Designing a nanobody against a gp18 domain

The surface this binder covers is a patch of largely nonpolar strands, bordered by loops and both ends of the target chain. The target is a cyanophage baseplate Pam3 plug gp18 domain-containing protein from Alcaligenaceae, possibly a single domain of it. All structures here are models, and the effects on binding are estimates that no experiment has tested.

Target sequence: MIEITLKAGSANAHQRFTQRLGDNLLEFRVNYLAYQEVPLWVLDIYRDGAPVALGLGLNSGAVMTEGYNLPDDIGRLIFVGAEATLDNLGKDNHLVWLPA

Starting nanobody: QVQLQESGGGLVQPGGSLRLSCAASGLTSSAPVLGWFRQAPGKEREFVAMIFLQVGVTDYADSVKGRFTISRDNGKNTVYLQMDSLKPEDTAVYYCAAWKPMGGDYGNAETVDSWGQGTQVTVSS

Structure prediction before any mutation:
Amino acid sequence: MIEITLKAGSANAHQRFTQRLGDNLLEFRVNYLAYQEVPLWVLDIYRDGAPVALGLGLNSGAVMTEGYNLPDDIGRLIFVGAEATLDNLGKDNHLVWLPA
Amino acid sequence: QVQLQESGGGLVQPGGSLRLSCAASGLTSSAPVLGWFRQAPGKEREFVAMIFLQVGVTDYADSVKGRFTISRDNGKNTVYLQMDSLKPEDTAVYYCAAWKPMGGDYGNAETVDSWGQGTQVTVSS
Repeated sequence: MIEITLKAGSANAHQRFTQRLGDNLLEFRVNYLAYQEVPLWVLDIYRDGAPVALGLGLNSGAVMTEGYNLPDDIGRLIFVGAEATLDNLGKDNHLVWLPA
Repeated sequence: QVQLQESGGGLVQPGGSLRLSCAASGLTSSAPVLGWFRQAPGKEREFVAMIFLQVGVTDYADSVKGRFTISRDNGKNTVYLQMDSLKPEDTAVYYCAAWKPMGGDYGNAETVDSWGQGTQVTVSS
């Protein structure tokens, strides 16, 4: 299992990076949606430029693979710790991957 | 700071069952992770099982999957390891472990912040 590093603050409100999870090299795009009725951090996942999962809310206690049909070989993503704010992402909370 | 106290070890015949308990105190993390490692004589500590206390999500070493179950007491910082279908190869000192929620390979003993004193489990005919 792996903790996926996330960066907080307005300077990182639109961040993207690649992450190897098992046999998959994935692109993560993490965005703070400040102009929503309830501001939140959102995760999009791409593989080879094609979307794998879009619009995953980074809410504390989320088991993000529950209720979504992720490809069989990606495994599980959970978000644990304190509720995410603009300034605490990845500091008081953690995005964690577990293999299938 | 973090203190871990194991109980429930003992001697059991092959095919038998034991339940280990670990009471944790001093946990200050919003995302505590607890679990178990074991150490057989002459071997390094190896990962057994873990649980994210907030969400109840678990993971297991392949060698115990389907035989061991980690669980938590609701609203308390106590975890249990139910060990069923025990084999002589399961003989070891079992250590409760607490990780920092700051990542890395949680299956690696080097990522553990705090250890219990250990409890002996012996599986012998």

Numbering runs sequentially along each chain, with no antibody scheme. At the start, the binder's CDR2 loop lies across the target's Ile78, Val80, Val96 and Leu98, with CDR1 near target Gly81 and CDR3 reaching target Met1 and His94. Each step mutates the binder and is compared with the running best, initially the starting design.

Problem 1. What does Ser30→Thr + Asp59→Glu do?

Solution. The pair is predicted to be tolerated, with little change. In CDR1, Thr30 keeps serine's hydroxyl and its hydrogen bonds to the target backbone at Ala82 and Asp92. In CDR2, the longer Glu59 adds a salt bridge to target Arg76, without evident benefit. The starting design remains the running best until a variant outranks it.

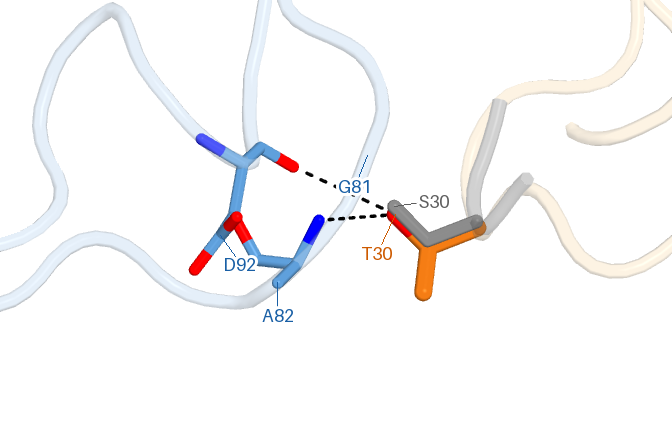
Ser30→Thr beside target Gly81, Ala82 and Asp92, with the old side chain gray, the new one orange and target residues blue. These views use one predicted model apiece and draw its polar contacts as dashes; only those that persist from model to model count as bonds in the text.

Problem 2. How does Thr58→Ser + Asp59→Thr fare?

Solution. It ranks about the same. CDR2 position 58 bonds to target Arg76 through its backbone, which serine preserves. Thr59 still touches target Met1 and adds Leu98, so a negative charge seems optional here.

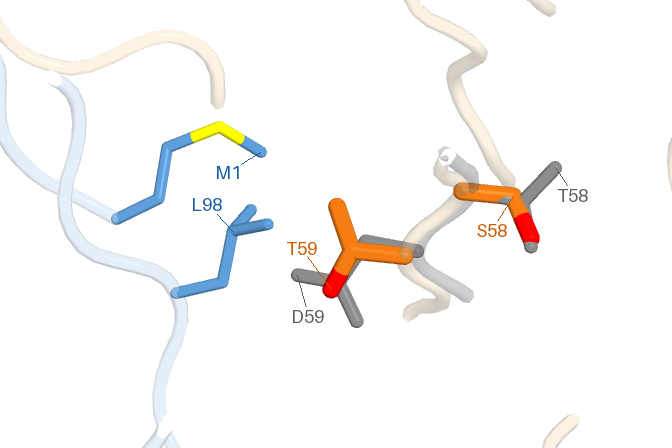
Asp59→Thr and Thr58→Ser with target Met1 and Leu98.

Problem 3. What follows from Phe52→Lys + Asp59→Asn?

Solution. Predicted affinity is far lower, and the binder has no reliable placement. Phe52 in CDR2 rests against target Met1, Ile78, Val80, Val96 and Leu98. Burying a charge among these nonpolar groups is the likelier problem, since position 59 has already accepted a neutral residue.

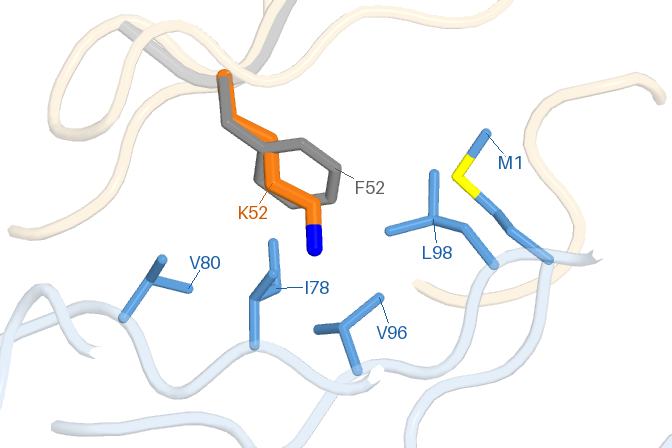
Phe52→Lys laid onto the earlier pose, with target Met1, Ile78, Val80, Val96 and Leu98.

Problem 4. What is the effect of Ala31→Asp + Asp59→Glu?

Solution. The calculation is essentially indifferent. Asp31 in CDR1 gives up alanine's contact with target Val80, and Glu59 only touches target Met1 this time. New backbone bonds from CDR3 to target Met1 and Glu3 may offset the loosening of CDR1.

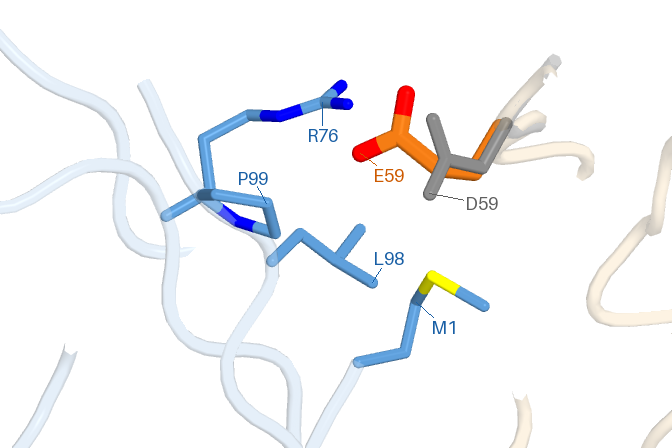
Asp59→Glu with target Met1, Arg76, Leu98 and Pro99.

Problem 5. How does Ser30→Arg + Val57→Arg compare?

Solution. It is predicted to be severely damaging, leaving the binding position uncertain. Ser30 bonded to a target loop, while Val57 in CDR2 lay against target Ile78 and Leu98. Long, charged arginine could disturb either site, and at 57 it may also be repelled by target Arg76.

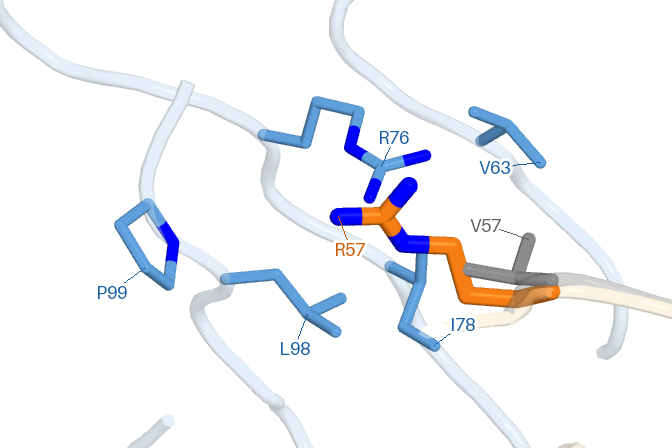
Val57→Arg laid onto the earlier pose, with target Val63, Arg76, Ile78, Leu98 and Pro99.

Problem 6. What happens with Ser30→Tyr + Ala31→Leu?

Solution. The variant ranks lower. The small originals touched target Val80 and Gly81 and bonded to the neighboring backbone, but neither replacement holds a lasting contact. Bulky side chains probably cannot sit as close to this edge.

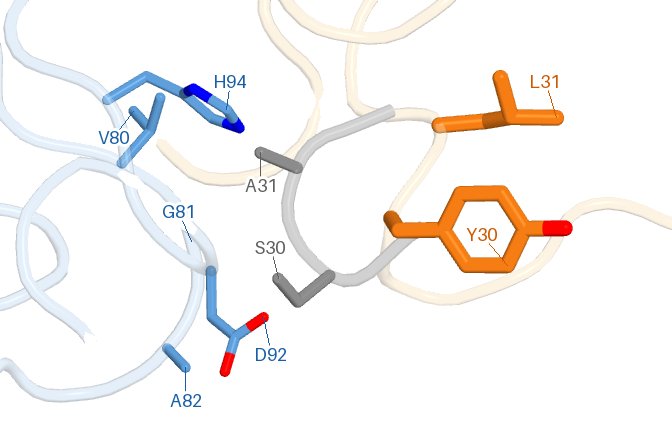
Ser30→Tyr and Ala31→Leu with target Val80, Gly81, Ala82, Asp92 and His94.

Problem 7. What does Thr58→Ser + Tyr106→Asp do?

Solution. It is predicted to be tolerated, with no clear gain. Ser58 again keeps its bond to target Arg76. In CDR3, Asp106 touches target Met1 as tyrosine did and adds a backbone-to-backbone hydrogen bond with it. The ring at 106 appears dispensable.

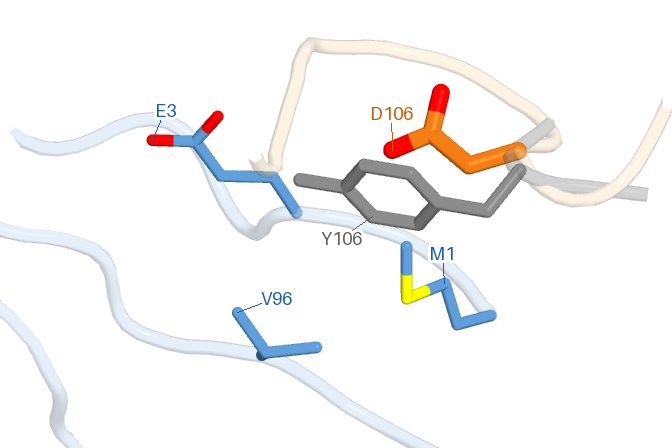
Tyr106→Asp with target Met1, Glu3 and Val96.

Problem 8. How does Ala31→Arg + Val55→Ile fare?

Solution. The calculation strongly disfavors it and finds no dependable binding arrangement. Ala31 and CDR2's Val55 both touched target Val80, with Val55 also against Gly61. Enlarging both may crowd this spot, though their effects cannot be separated.

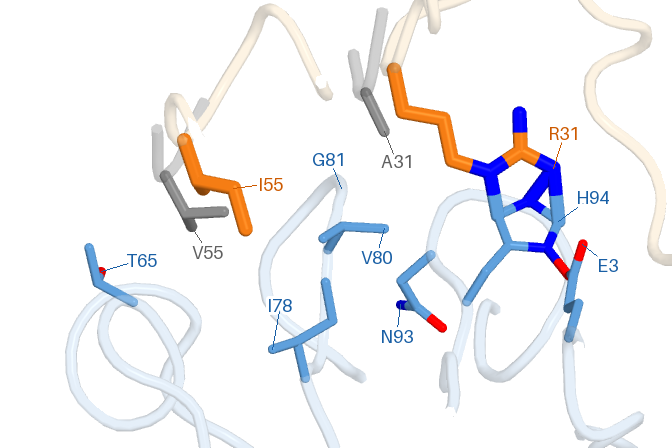
Val55→Ile and Ala31→Arg with target residues including Ile78, Val80, Gly81 and His94.

Problem 9. What follows from Phe52→Leu + Val55→Pro?

Solution. This is expected to hurt greatly, and the modeled complex becomes unreliable. Leucine is nonpolar but lacks the broad ring that spanned target Ile78, Val96 and Leu98. Proline restricts the backbone and may distort CDR2 beside target Gly61. Either could be responsible.

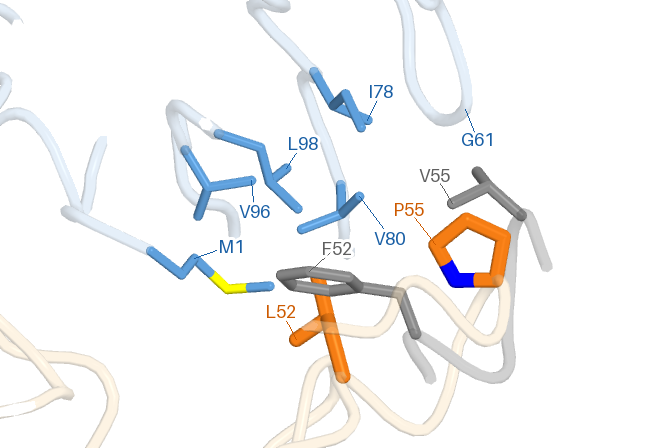
Phe52→Leu and Val55→Pro with target Met1, Gly61, Ile78, Val80, Val96 and Leu98.

Problem 10. What is the effect of Tyr106→Gly + Gly107→Tyr?

Solution. The swap is predicted to be advantageous and becomes the running best. Gly106 makes a backbone-to-backbone bond with target Met1. Position 107, previously without stable contact, now both touches Met1 and bonds to its backbone. Binder Asp59 also gains a salt bridge to target Arg76. Step 7 showed that bridge and the bond at 106 without improving, so the relocated tyrosine plausibly matters, although it is not tested alone.

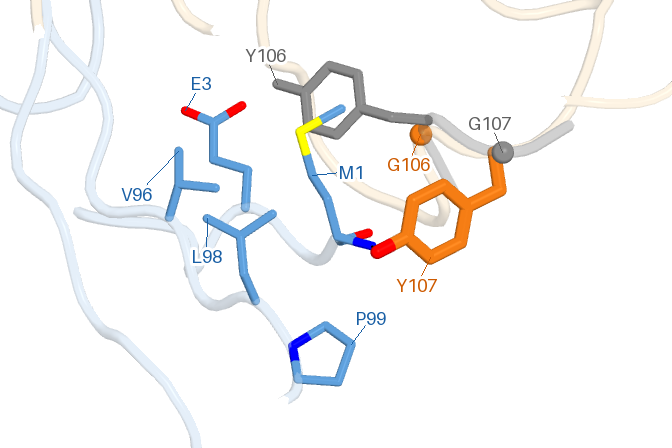
Gly107→Tyr and Tyr106→Gly with target Met1, Glu3, Val96, Leu98 and Pro99.

Problem 11. How does Phe52→Thr + Gly106→Ala compare?

Solution. Predicted affinity is lower. Small Thr52 reaches only Ile78 of the target patch that phenylalanine covered. Ala106 touches target Met1 but loses the backbone bond. Both losses could contribute.

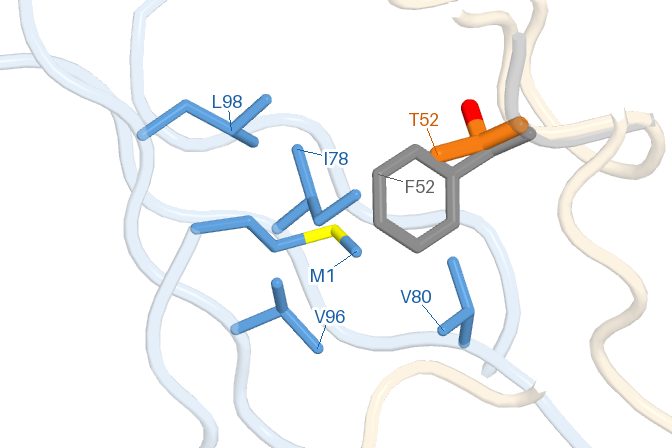
Phe52→Thr with target Met1, Ile78, Val80, Val96 and Leu98.

Problem 12. What happens with Gln54→Asn + Val55→Ile?

Solution. The pair is disfavored by the calculation. Gln54 in CDR2 bonds to target Ser60 and the Gly81 backbone, and asparagine, one carbon shorter, apparently cannot reach them. Ile55 keeps target Val80 but loses Gly61 and Val63, so its extra bulk brings no extra packing.

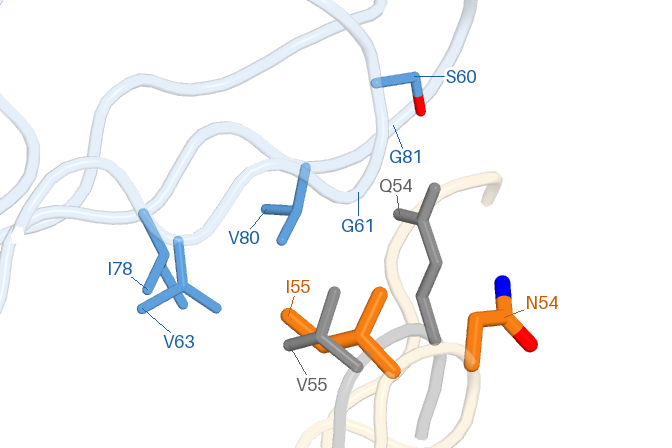
Val55→Ile and Gln54→Asn with target Ser60, Gly61, Val63, Ile78, Val80 and Gly81.

Problem 13. What does Val57→His + Asp59→Gly do?

Solution. It ranks far lower, with no trustworthy docking geometry. Histidine brings a larger, polar ring to where valine met target Val63 and Ile78. Glycine removes the side chain that paired with target Arg76 and may loosen CDR2. The result echoes arginine at 57, without isolating that position.

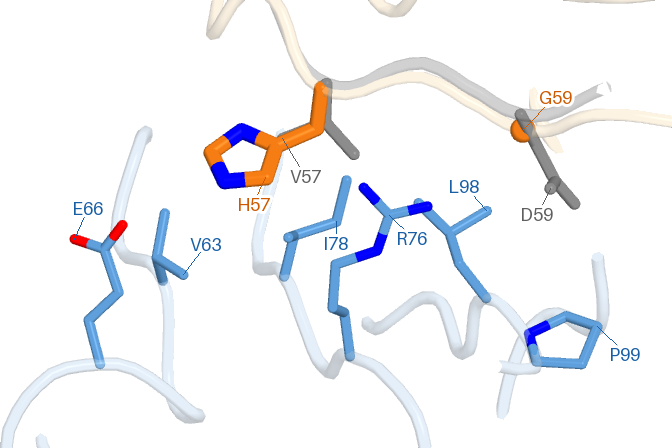
Val57→His and Asp59→Gly with target Val63, Glu66, Arg76, Ile78, Leu98 and Pro99.

Problem 14. How does Val33→Ile + Met102→Gly fare?

Solution. It is expected to help, and both mutations join the running best. In CDR1, Ile33 reaches target Met1, where valine had no steady contact. In CDR3, Gly102 keeps methionine's backbone bond to target Glu3. The gain may come from added packing, a more adaptable loop, or both.

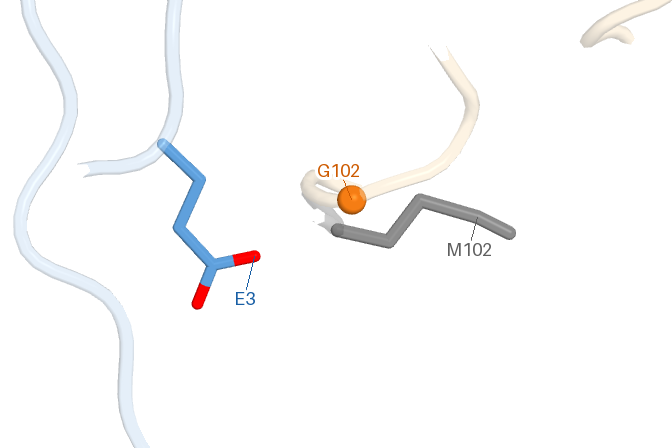
Met102→Gly with target Glu3.

Problem 15. What follows from Ser30→Glu + Phe52→Gly?

Solution. Predicted affinity falls sharply, and the binder's placement is unresolved. Glycine leaves nothing to cover target Ile78, Val96 and Leu98. Glu30 also puts a negative charge near target Asp92, whose backbone serine bonded to, so both changes are suspect.

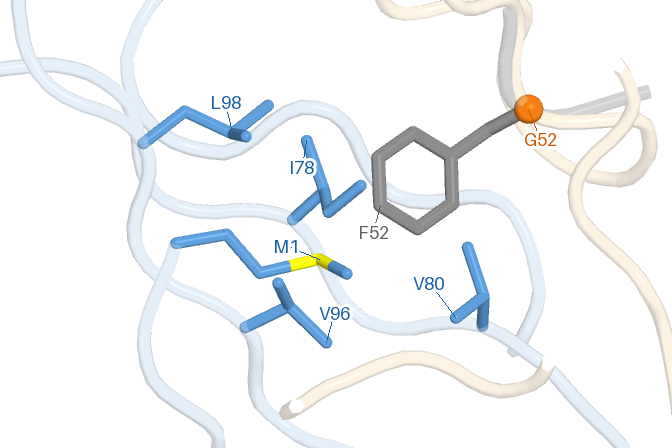
Phe52→Gly laid onto the earlier pose, with target Met1, Ile78, Val80, Val96 and Leu98.

Problem 16. What is the effect of Pro32→Tyr + Val57→Ala?

Solution. The ranking hardly moves, and the running best stays. CDR1 position 32 has no persistent target contact in either form. Ala57 trades target Val63 for Ile78, suggesting that a small nonpolar group suffices.

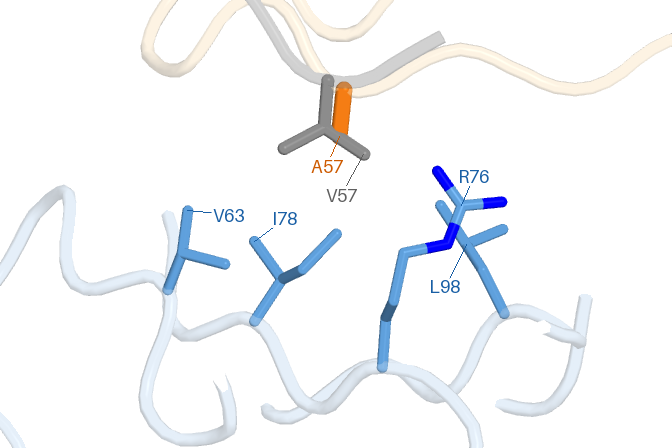
Val57→Ala with target Val63, Arg76, Ile78 and Leu98.

Problem 17. How does Ile33→Tyr + Val57→Ile compare?

Solution. It is predicted to be very damaging. Tyr33 still touches target Met1, and Ile57 adds Ile78 to its contact with target Val63. Binder Phe52 loses target Met1 and binder Pro101 loses target Val96, but CDR3 gains bonds. Crowding is possible, though the contacts do not explain so large a drop.

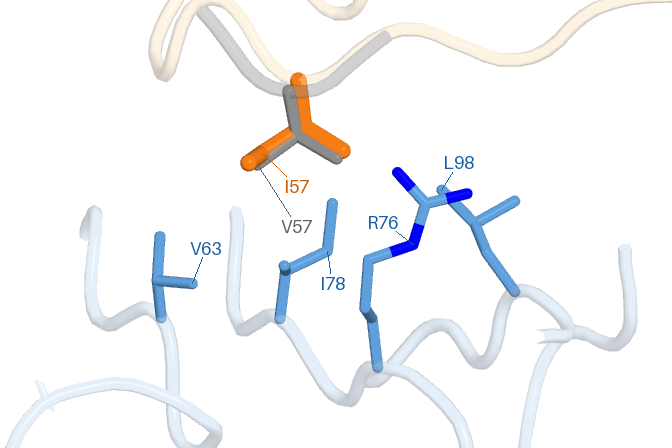
Val57→Ile with target Val63, Arg76, Ile78 and Leu98.

Problem 18. What happens with Phe52→Tyr + Val57→Ala?

Solution. The calculation favors it, making it the running best. Tyr52 keeps an aromatic ring on target Ile78, Val96 and Leu98, gaining Val80 and releasing Met1. Ala57 again moves from target Val63 to Ile78. Binder Ile33 loses target Met1, and binder Asp59 exchanges its salt bridge for packing on target Leu98 and Pro99. The flat result of step 16 hints that tyrosine contributes, perhaps using room left by alanine.

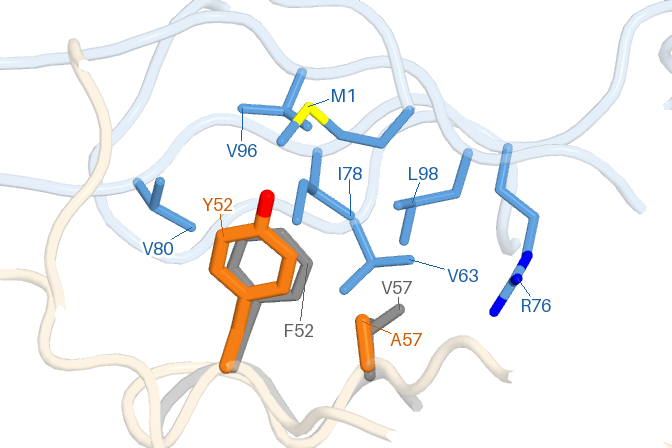
Phe52→Tyr and Val57→Ala with target Met1, Val63, Arg76, Ile78, Val80, Val96 and Leu98.

Problem 19. What does Gly102→Lys + Gly106→Leu do?

Solution. It ranks much lower and is not kept. The backbone bonds to target Glu3 and Met1 survive, and Leu106 adds packing on Met1. However, binder Tyr52 loses target Leu98 and binder Asp105 loses target Ile2. Replacing both glycines may strain CDR3, but earlier designs accommodated large residues at these positions, so the cause is uncertain.

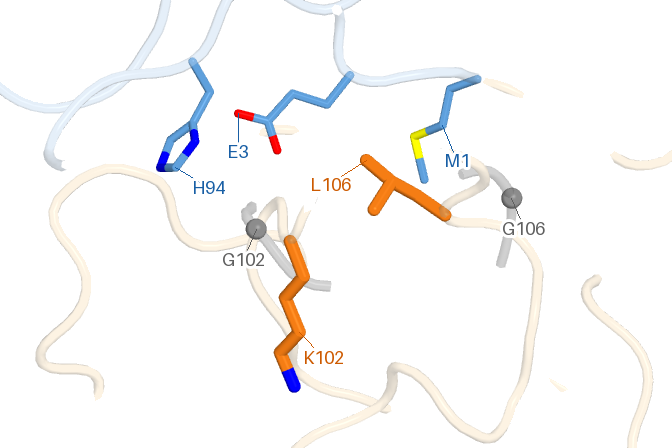
Gly106→Leu and Gly102→Lys with target Met1, Glu3 and His94.

The best design overall comes from step 18. It carries Val33→Ile + Phe52→Tyr + Val57→Ala + Met102→Gly + Tyr106→Gly + Gly107→Tyr, ranks far above the start and has a confidently predicted interface.

Final nanobody: QVQLQESGGGLVQPGGSLRLSCAASGLTSSAPILGWFRQAPGKEREFVAMIYLQVGATDYADSVKGRFTISRDNGKNTVYLQMDSLKPEDTAVYYCAAWKPGGGDGYNAETVDSWGQGTQVTVSS

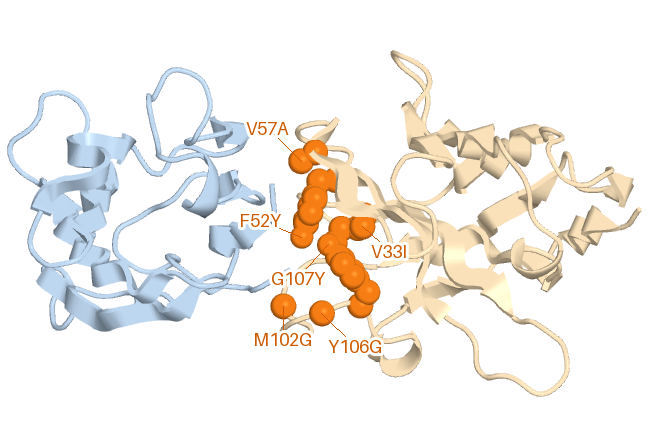
The whole final complex, with the target pale blue, the binder pale orange and side chains that differ from the start as orange spheres.

For this target, the predictions favor an aromatic ring at binder position 52 over target Ile78, Val80, Val96 and Leu98. Around it they favor a small nonpolar residue at 57, valine at 55, and glutamine at 54 to reach target Ser60 and Gly81. In CDR3, they favor backbone bonds to target Met1 and Glu3, with glycines at binder 102 and 106 and Tyr107 against target Met1. Small residues suit binder 30 and 31, isoleucine suits 33, and 58 and 59 allow some variation, with no need for a salt bridge to target Arg76.

The predictions argue against removing the ring at 52, shortening 54, enlarging 55 or 57, adding bulk to CDR1 at 30, 31 or 33, and replacing both of those CDR3 glycines with long side chains. Because every mutation is tested in a pair, these single-position preferences are inferences.